# Substitutions in a nanobody against the toxin RelE

This site on RelE, an addiction module toxin from Bacteroidota, posed a mixed chemical problem. A strand near the N-terminus offered backbone hydrogen bonds, while the neighbouring helix carried both acidic and basic side chains. A nanobody had to cover the nonpolar surface around them without stranding polar groups away from water. All structures and binding effects described here were computed with a model, not measured.

Target sequence: MKYTIKPLSQFMKAAKRLKKRYASFVEDYERLLDSLEANPALGTSLGNNMRKIRMGVVSKGKGKRGGLRVVTYTIIVAIEETHIYLVYIYDKSDQNNVTEAELKEILKRNNLL

Starting nanobody: EVQLVESGGGLVQPGGSLRLSCAASGFTFSDYAMGWFRQAPGQEREFVAWISSRGDYTYYSDSAKGRFTISRDNAKNTVYLQMNSLKPEDTGVYFCAKLNFDRGGLTFQYSWGQGTQVTVSS

Computed backbone of the complex, before any changes:
Amino acid sequence: MKYTIKPLSQFMKAAKRLKKRYASFVEDYERLLDSLEANPALGTSLGNNMRKIRMGVVSKGKGKRGGLRVVTYTIIVAIEETHIYLVYIYDKSDQNNVTEAELKEILKRNNLL
Amino acid sequence: EVQLVESGGGLVQPGGSLRLSCAASGFTFSDYAMGWFRQAPGQEREFVAWISSRGDYTYYSDSAKGRFTISRDNAKNTVYLQMNSLKPEDTGVYFCAKLNFDRGGLTFQYSWGQGTQVTVSS
Repeated sequence: MKYTIKPLSQFMKAAKRLKKRYASFVEDYERLLDSLEANPALGTSLGNNMRKIRMGVVSKGKGKRGGLRVVTYTIIVAIEETHIYLVYIYDKSDQNNVTEAELKEILKRNNLL
Repeated sequence: EVQLVESGGGLVQPGGSLRLSCAASGFTFSDYAMGWFRQAPGQEREFVAWISSRGDYTYYSDSAKGRFTISRDNAKNTVYLQMNSLKPEDTGVYFCAKLNFDRGGLTFQYSWGQGTQVTVSS
């Protein structure tokens, strides 16, 4: 099985903003990629092939609740090919959750629904 | 040719310990992250532990956290899994995995060993 991680445009826009906010963001993102490579099924299921992953941010401080959240969408696209889309990323201090409707809208904008 | 040879499996009582080893050859071992996966009969292969190429980062499944420790010796081309406080649900075939990653394309896949049997039973 070959896996491809595909950040969507909405994820990239949010990630760029968080990179400006948190000095450690690039390193924390590398840790997220490492964890997905270790476990393609990482995170808590949200249904509809989506999962929510906790992502730590070193420069946000230790013991702080929330951290970042990453939403993935995973689809088998061929017999030996799976795509892991990075759909959205958000800071728990900005927003407590993300709705199914919001996530589906992102997928529709990217021609995945 | 990439070769991964696991050893150290066996029969152990609940609460016992085992140390698995994976001898690697056919690639520059210190350039690659390594992992352990396991498979019980009739189940899908599941993630257990992962270690970065330099050994400075580790990641564990929820079931392994606090009980298992992954480590590596780059001089001996070997990755280890120390398993403590073993439970019957840890029973399965344990596979060493080499992560083949292309960060340019964000693609990855695994190369697998043949596995070593771990049986936890009273």

At the start, the binder's CDR3 ran along the strand, with Leu106 and Phe108 forming main-chain hydrogen bonds to target Ile5 and Tyr3. Other CDR3 residues, CDR2 and framework Phe47 met the helix and the loop after it. Each mutant was compared with the template from which it was made, the best design up to that point.

## F101R and Q109Y

Together, F101R and Q109Y were predicted to stabilize the complex greatly, and this mutant became the template. Binder Phe101 had rested against target Glu37; arginine kept that contact and added salt bridges to Asp34 and Glu37. Binder Gln109 had only grazed target Met1 and Lys2, whereas tyrosine lay against Lys2. Nearby, binder Thr107 traded packing for a hydrogen bond to target Thr4, and Tyr110 gained contact with target Pro40. Either substitution could have driven the gain.

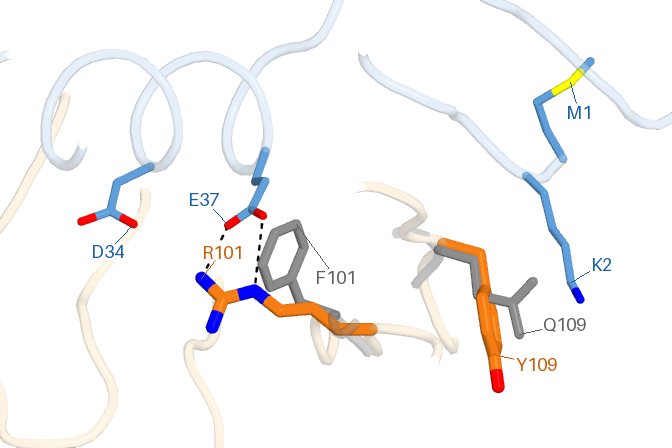
F101R and Q109Y, with old side chains in gray, new ones in orange, and target Met1, Lys2, Asp34 and Glu37 in blue. Here and below, any dashes link polar atoms that lie close in one sampled model; the discussion ignores those that don't recur across predictions.

## R101L

R101L left predicted affinity about level, and the template kept arginine. Leucine still touched target Glu37 but could not form the salt bridges. Those ion pairs therefore seemed to add little overall, perhaps because their attraction only repaid the cost of removing water from the charges.

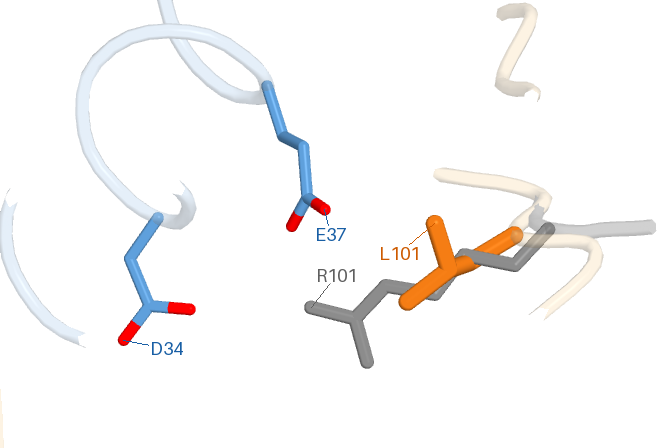
R101L beside target Asp34 and Glu37.

## L106I

The L106I mutant underperformed in silico and was set aside. The main-chain hydrogen bond to target Ile5 survived, and binder Tyr59 even gained one to the backbone of target Arg31, so the contacts did not explain the loss.

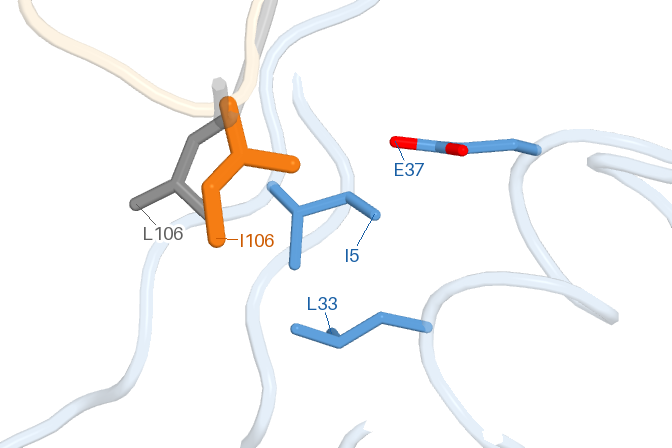
L106I with target Ile5, Leu33 and Glu37.

## L106F

With L106F, predicted affinity rose, and phenylalanine entered the template. The backbone bond to target Ile5 was again unchanged. A flat ring may have fitted beside the strand better than a branched aliphatic chain, although no new contact confirmed this.

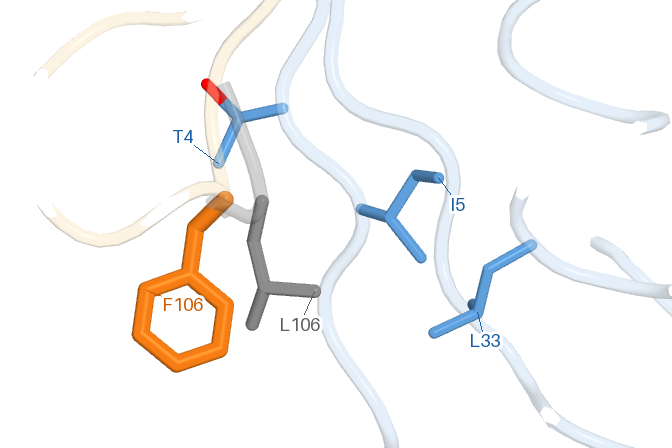
L106F with target Thr4, Ile5 and Leu33.

## Y57I and T107R

Combining Y57I with T107R was predicted to destabilize the complex severely, and neither was kept. In CDR2, Tyr57 had leaned on target Arg31, while the shorter isoleucine found no lasting partner. In CDR3, Arg107 preserved the hydrogen bond to target Thr4, packed against it and formed a salt bridge with Glu81, but gave up threonine's contact with Lys2. The damage could not be assigned to either substitution alone.

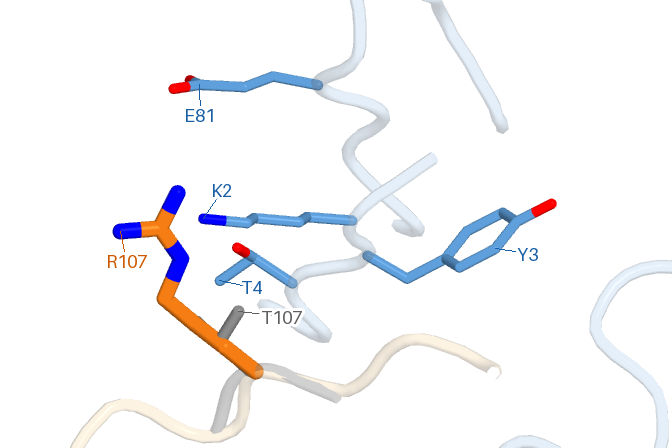
T107R with target Lys2, Tyr3, Thr4 and Glu81.

## F106R

F106R probably lowered predicted affinity, so phenylalanine stayed. Arginine maintained the backbone bond to target Ile5 and also reached Pro7. The added contact brought no evident benefit, and the reason for the likely decline was unclear.

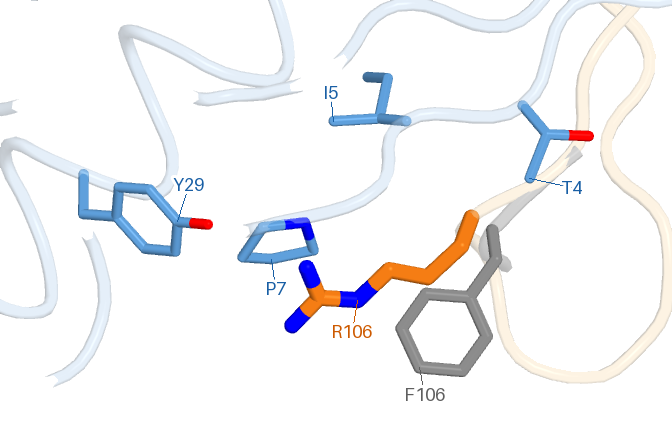
F106R with target Thr4, Ile5, Pro7 and Tyr29.

## Y110T

Predicted affinity fell sharply with Y110T. In the template, this CDR3 tyrosine hydrogen-bonded to the backbone of target Glu37 and lay against Pro40, just past the helix. Threonine also has a hydroxyl but was presumably too short to do both jobs. The mutant could not be placed reliably, leaving its contacts unknown.

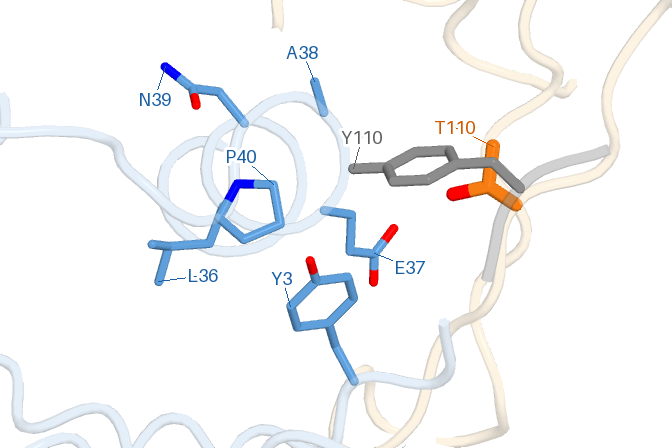
Y110T with target Tyr3 and Leu36 through Pro40.

## Y109S

Y109S underperformed the template by a wide margin in silico. Serine merely brushed target Met1 and Lys2, much as the original glutamine had. This suggested that the tyrosine mattered, plausibly because its ring offered a broad face to the lysine's long side chain.

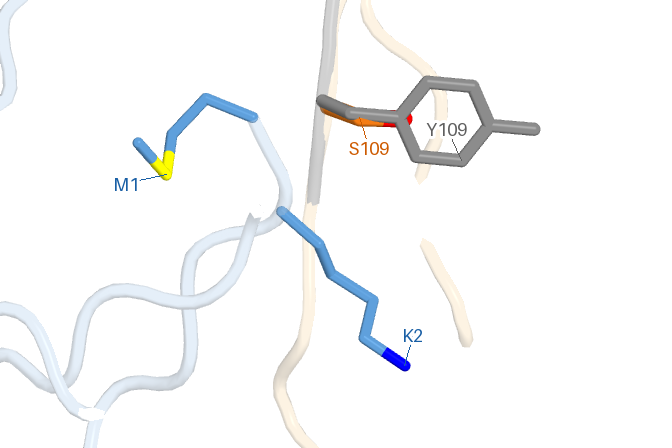
Y109S beside target Met1 and Lys2.

## Y109L

The Y109L substitution was predicted to destabilize the complex strongly. It removed the ring that had met target Lys2, and no dependable binding arrangement emerged. Hydrophobicity alone apparently could not replace tyrosine here.

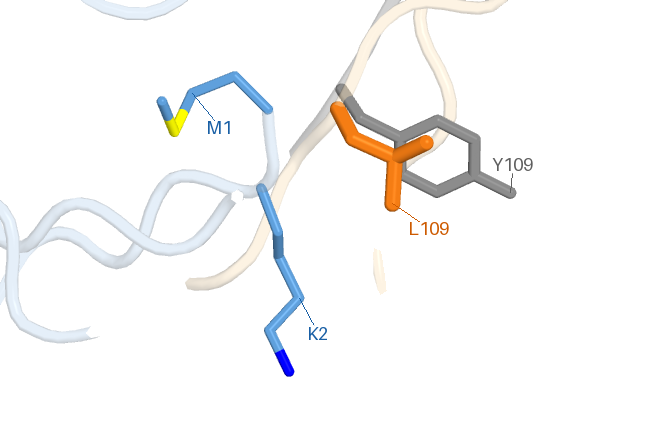
Y109L beside target Met1 and Lys2.

## D102E

D102E outperformed the template in silico and was carried forward. Asp102 in CDR3 already formed a salt bridge with target Lys2; glutamate retained it and also packed against the lysine. The extra methylene probably supplied the reach for a closer fit with the same charge.

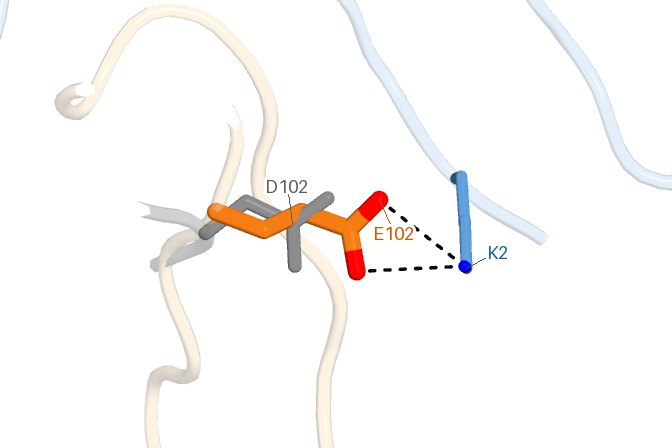
D102E beside target Lys2.

## F108V

F108V caused a steep fall in predicted affinity. Binder Phe108 had spanned the site, bonding to the main chain of target Tyr3 while contacting Tyr3 and Ile5 on the strand, Glu37 on the helix and Pro40 in the loop. Valine was likely too small to fill that space, though the mutant gave no trustworthy structure to inspect.

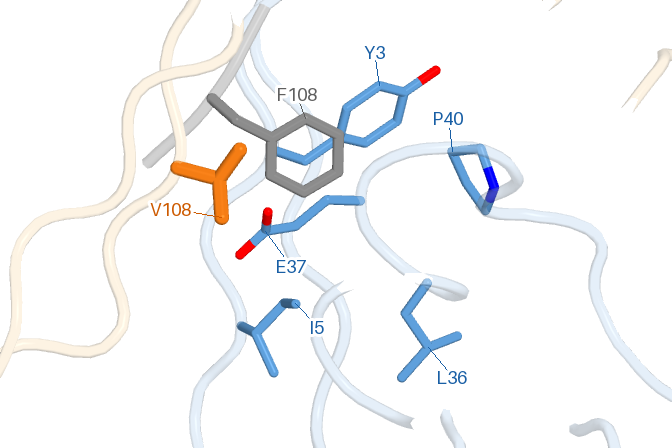
F108V among target Tyr3, Ile5, Leu36, Glu37 and Pro40.

## F106I

In silico, F106I fell far behind the template. The backbone bond to target Ile5 persisted and binder Trp50 gained contact with target Asp34, so the contacts offered no explanation. The result did agree with the earlier order at this position: phenylalanine, then leucine, then isoleucine.

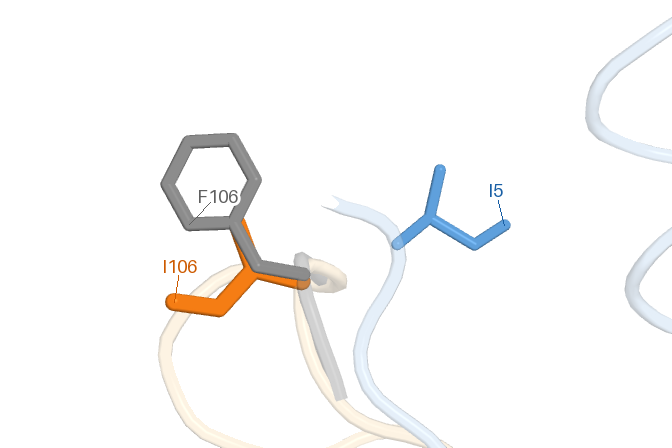
F106I beside target Ile5.

## Y109E

For Y109E, predicted affinity dropped steeply. Despite its complementary charge, glutamate hardly reached target Lys2 or Met1. Binder Glu102 also lost its packing and salt bridge with Lys2, and Thr107 lost its hydrogen bond to target Thr4. New helix contacts, from binder Trp50, Asn100 and Arg101 to target Asp34, Glu37 and Glu30 respectively, did not compensate. Tyrosine may thus have helped to hold its neighbours against the strand.

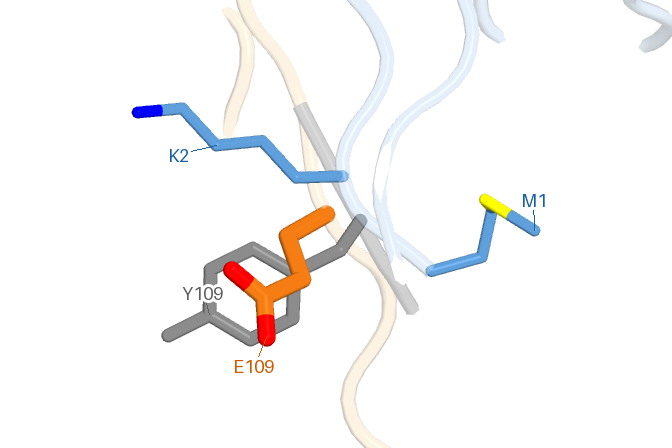
Y109E beside target Met1 and Lys2.

## Y110V

Y110V was predicted to destabilize the complex greatly, and its docking was uncertain. Valine had neither the hydroxyl to bond with the backbone of target Glu37 nor a ring to cover Pro40. Since a short polar and a short nonpolar residue both fared badly, tyrosine's reach seemed important.

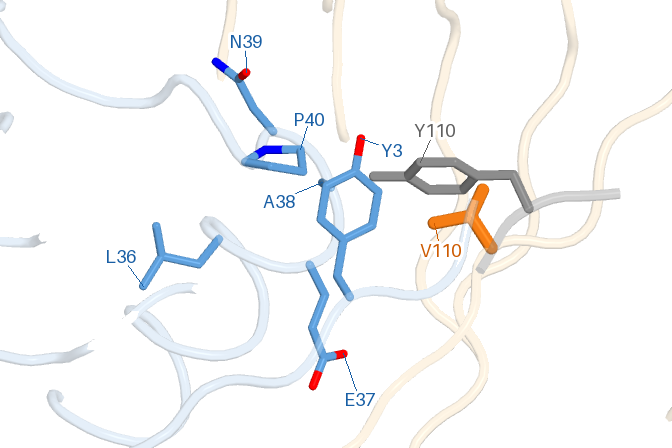
Y110V with target Tyr3 and Leu36 through Pro40.

## W50F and E102Q

The mutant carrying W50F and E102Q underperformed heavily in silico. In CDR2, Phe50 still touched target Ala38, as tryptophan had. Neutral Gln102 lost the salt bridge and nearly all contact with target Lys2, while binder Tyr110 gained a hydrogen bond to the backbone of target Ala38. The lost charge pair was the more visible cause, but the smaller ring could also have contributed.

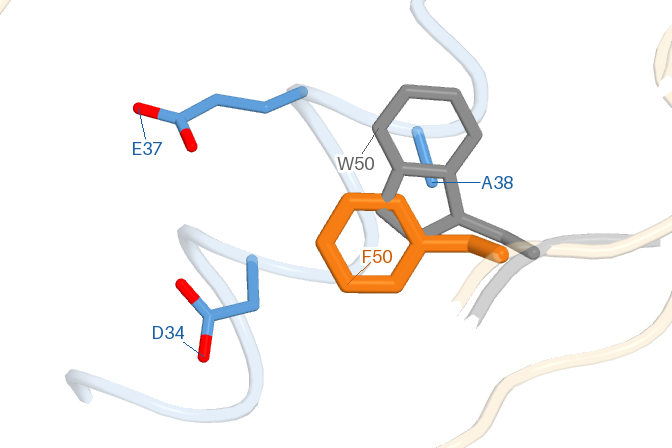
W50F with target Asp34, Glu37 and Ala38.

## Y57R

Predicted affinity fell far below the template's with Y57R. Binder Tyr57 had both hydrogen-bonded to and rested against target Arg31. Arginine paired with target Asp34 instead; binder Trp50 gained contact with that aspartate, and Tyr110 lost contact with target Pro40. The new salt bridge was apparently a poor exchange, and a positive charge near Arg31 may have added to the cost.

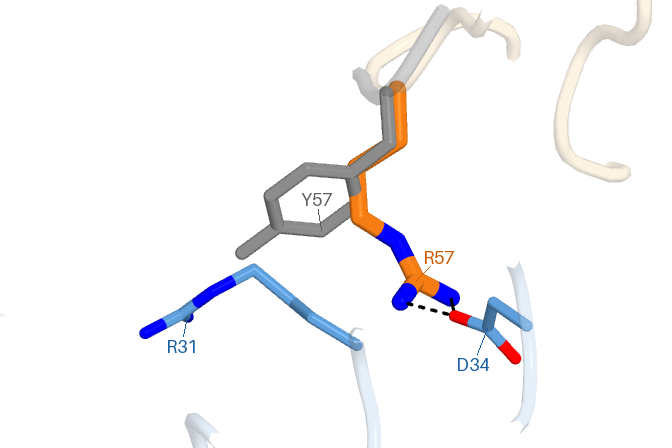
Y57R with target Arg31 and Asp34.

## Y59W and L99R

Y59W and L99R together were predicted to destabilize the complex severely. In the template, Tyr59 of CDR2 lay against target Asp34 and Ser35, and Leu99 of CDR3 against Glu37. Larger side chains may have crowded the helix, but without a reliable model of this mutant or separate substitutions, the cause remained open.

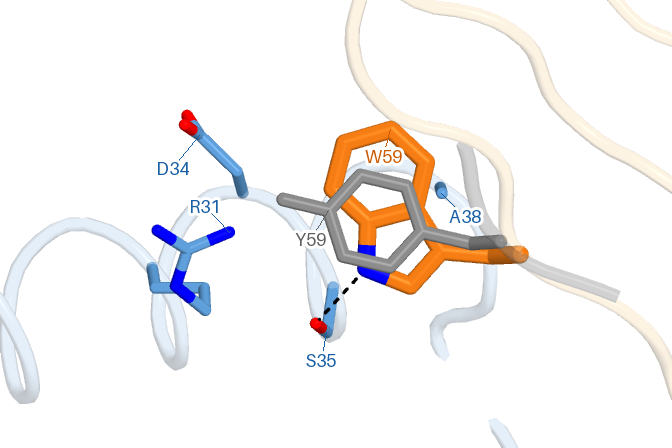
Y59W with target Arg31, Asp34, Ser35 and Ala38.

## F101R, D102E, L106F and Q109Y combined

The best design was the template established by D102E, which also carried F101R, L106F and Q109Y. It far outperformed the starting nanobody in silico, and its interface was predicted with confidence.

Final nanobody: EVQLVESGGGLVQPGGSLRLSCAASGFTFSDYAMGWFRQAPGQEREFVAWISSRGDYTYYSDSAKGRFTISRDNAKNTVYLQMNSLKPEDTGVYFCAKLNRERGGFTFYYSWGQGTQVTVSS

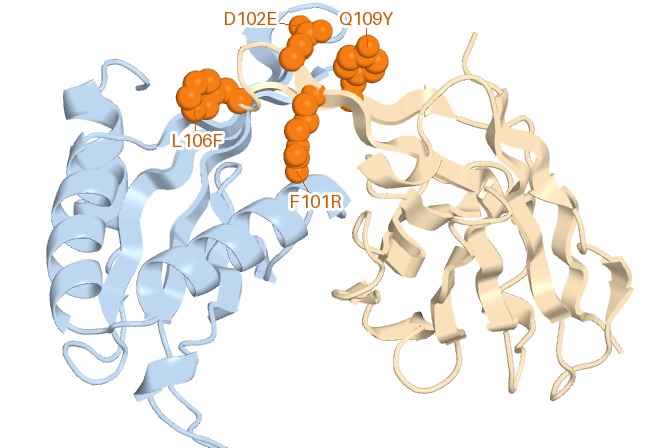
The final complex, with the target in pale blue, the binder in pale orange and the side chains that differ from the start as orange spheres.

## What this target wanted from a binder

The predictions favored a CDR3 paired through its backbone with target Tyr3 and Ile5 and rich in aromatic side chains. Binder Phe108 bridged strand and helix, Tyr109 covered target Lys2, and Tyr110 reached target Pro40 and the Glu37 backbone. Phenylalanine was the best residue tried at binder position 106, and glutamate suited target Lys2 better than aspartate at 102. On the helix, the predictions preferred binder Tyr57 against target Arg31, while position 101 accepted arginine or leucine about equally.

They argued against smaller, nonaromatic residues at binder positions 108 to 110, isoleucine at 106, and trading established packing for a new salt bridge. Although the site carried many charges, an opposite charge alone was a poor guide to predicted affinity, and side-chain shape and reach appeared to matter more.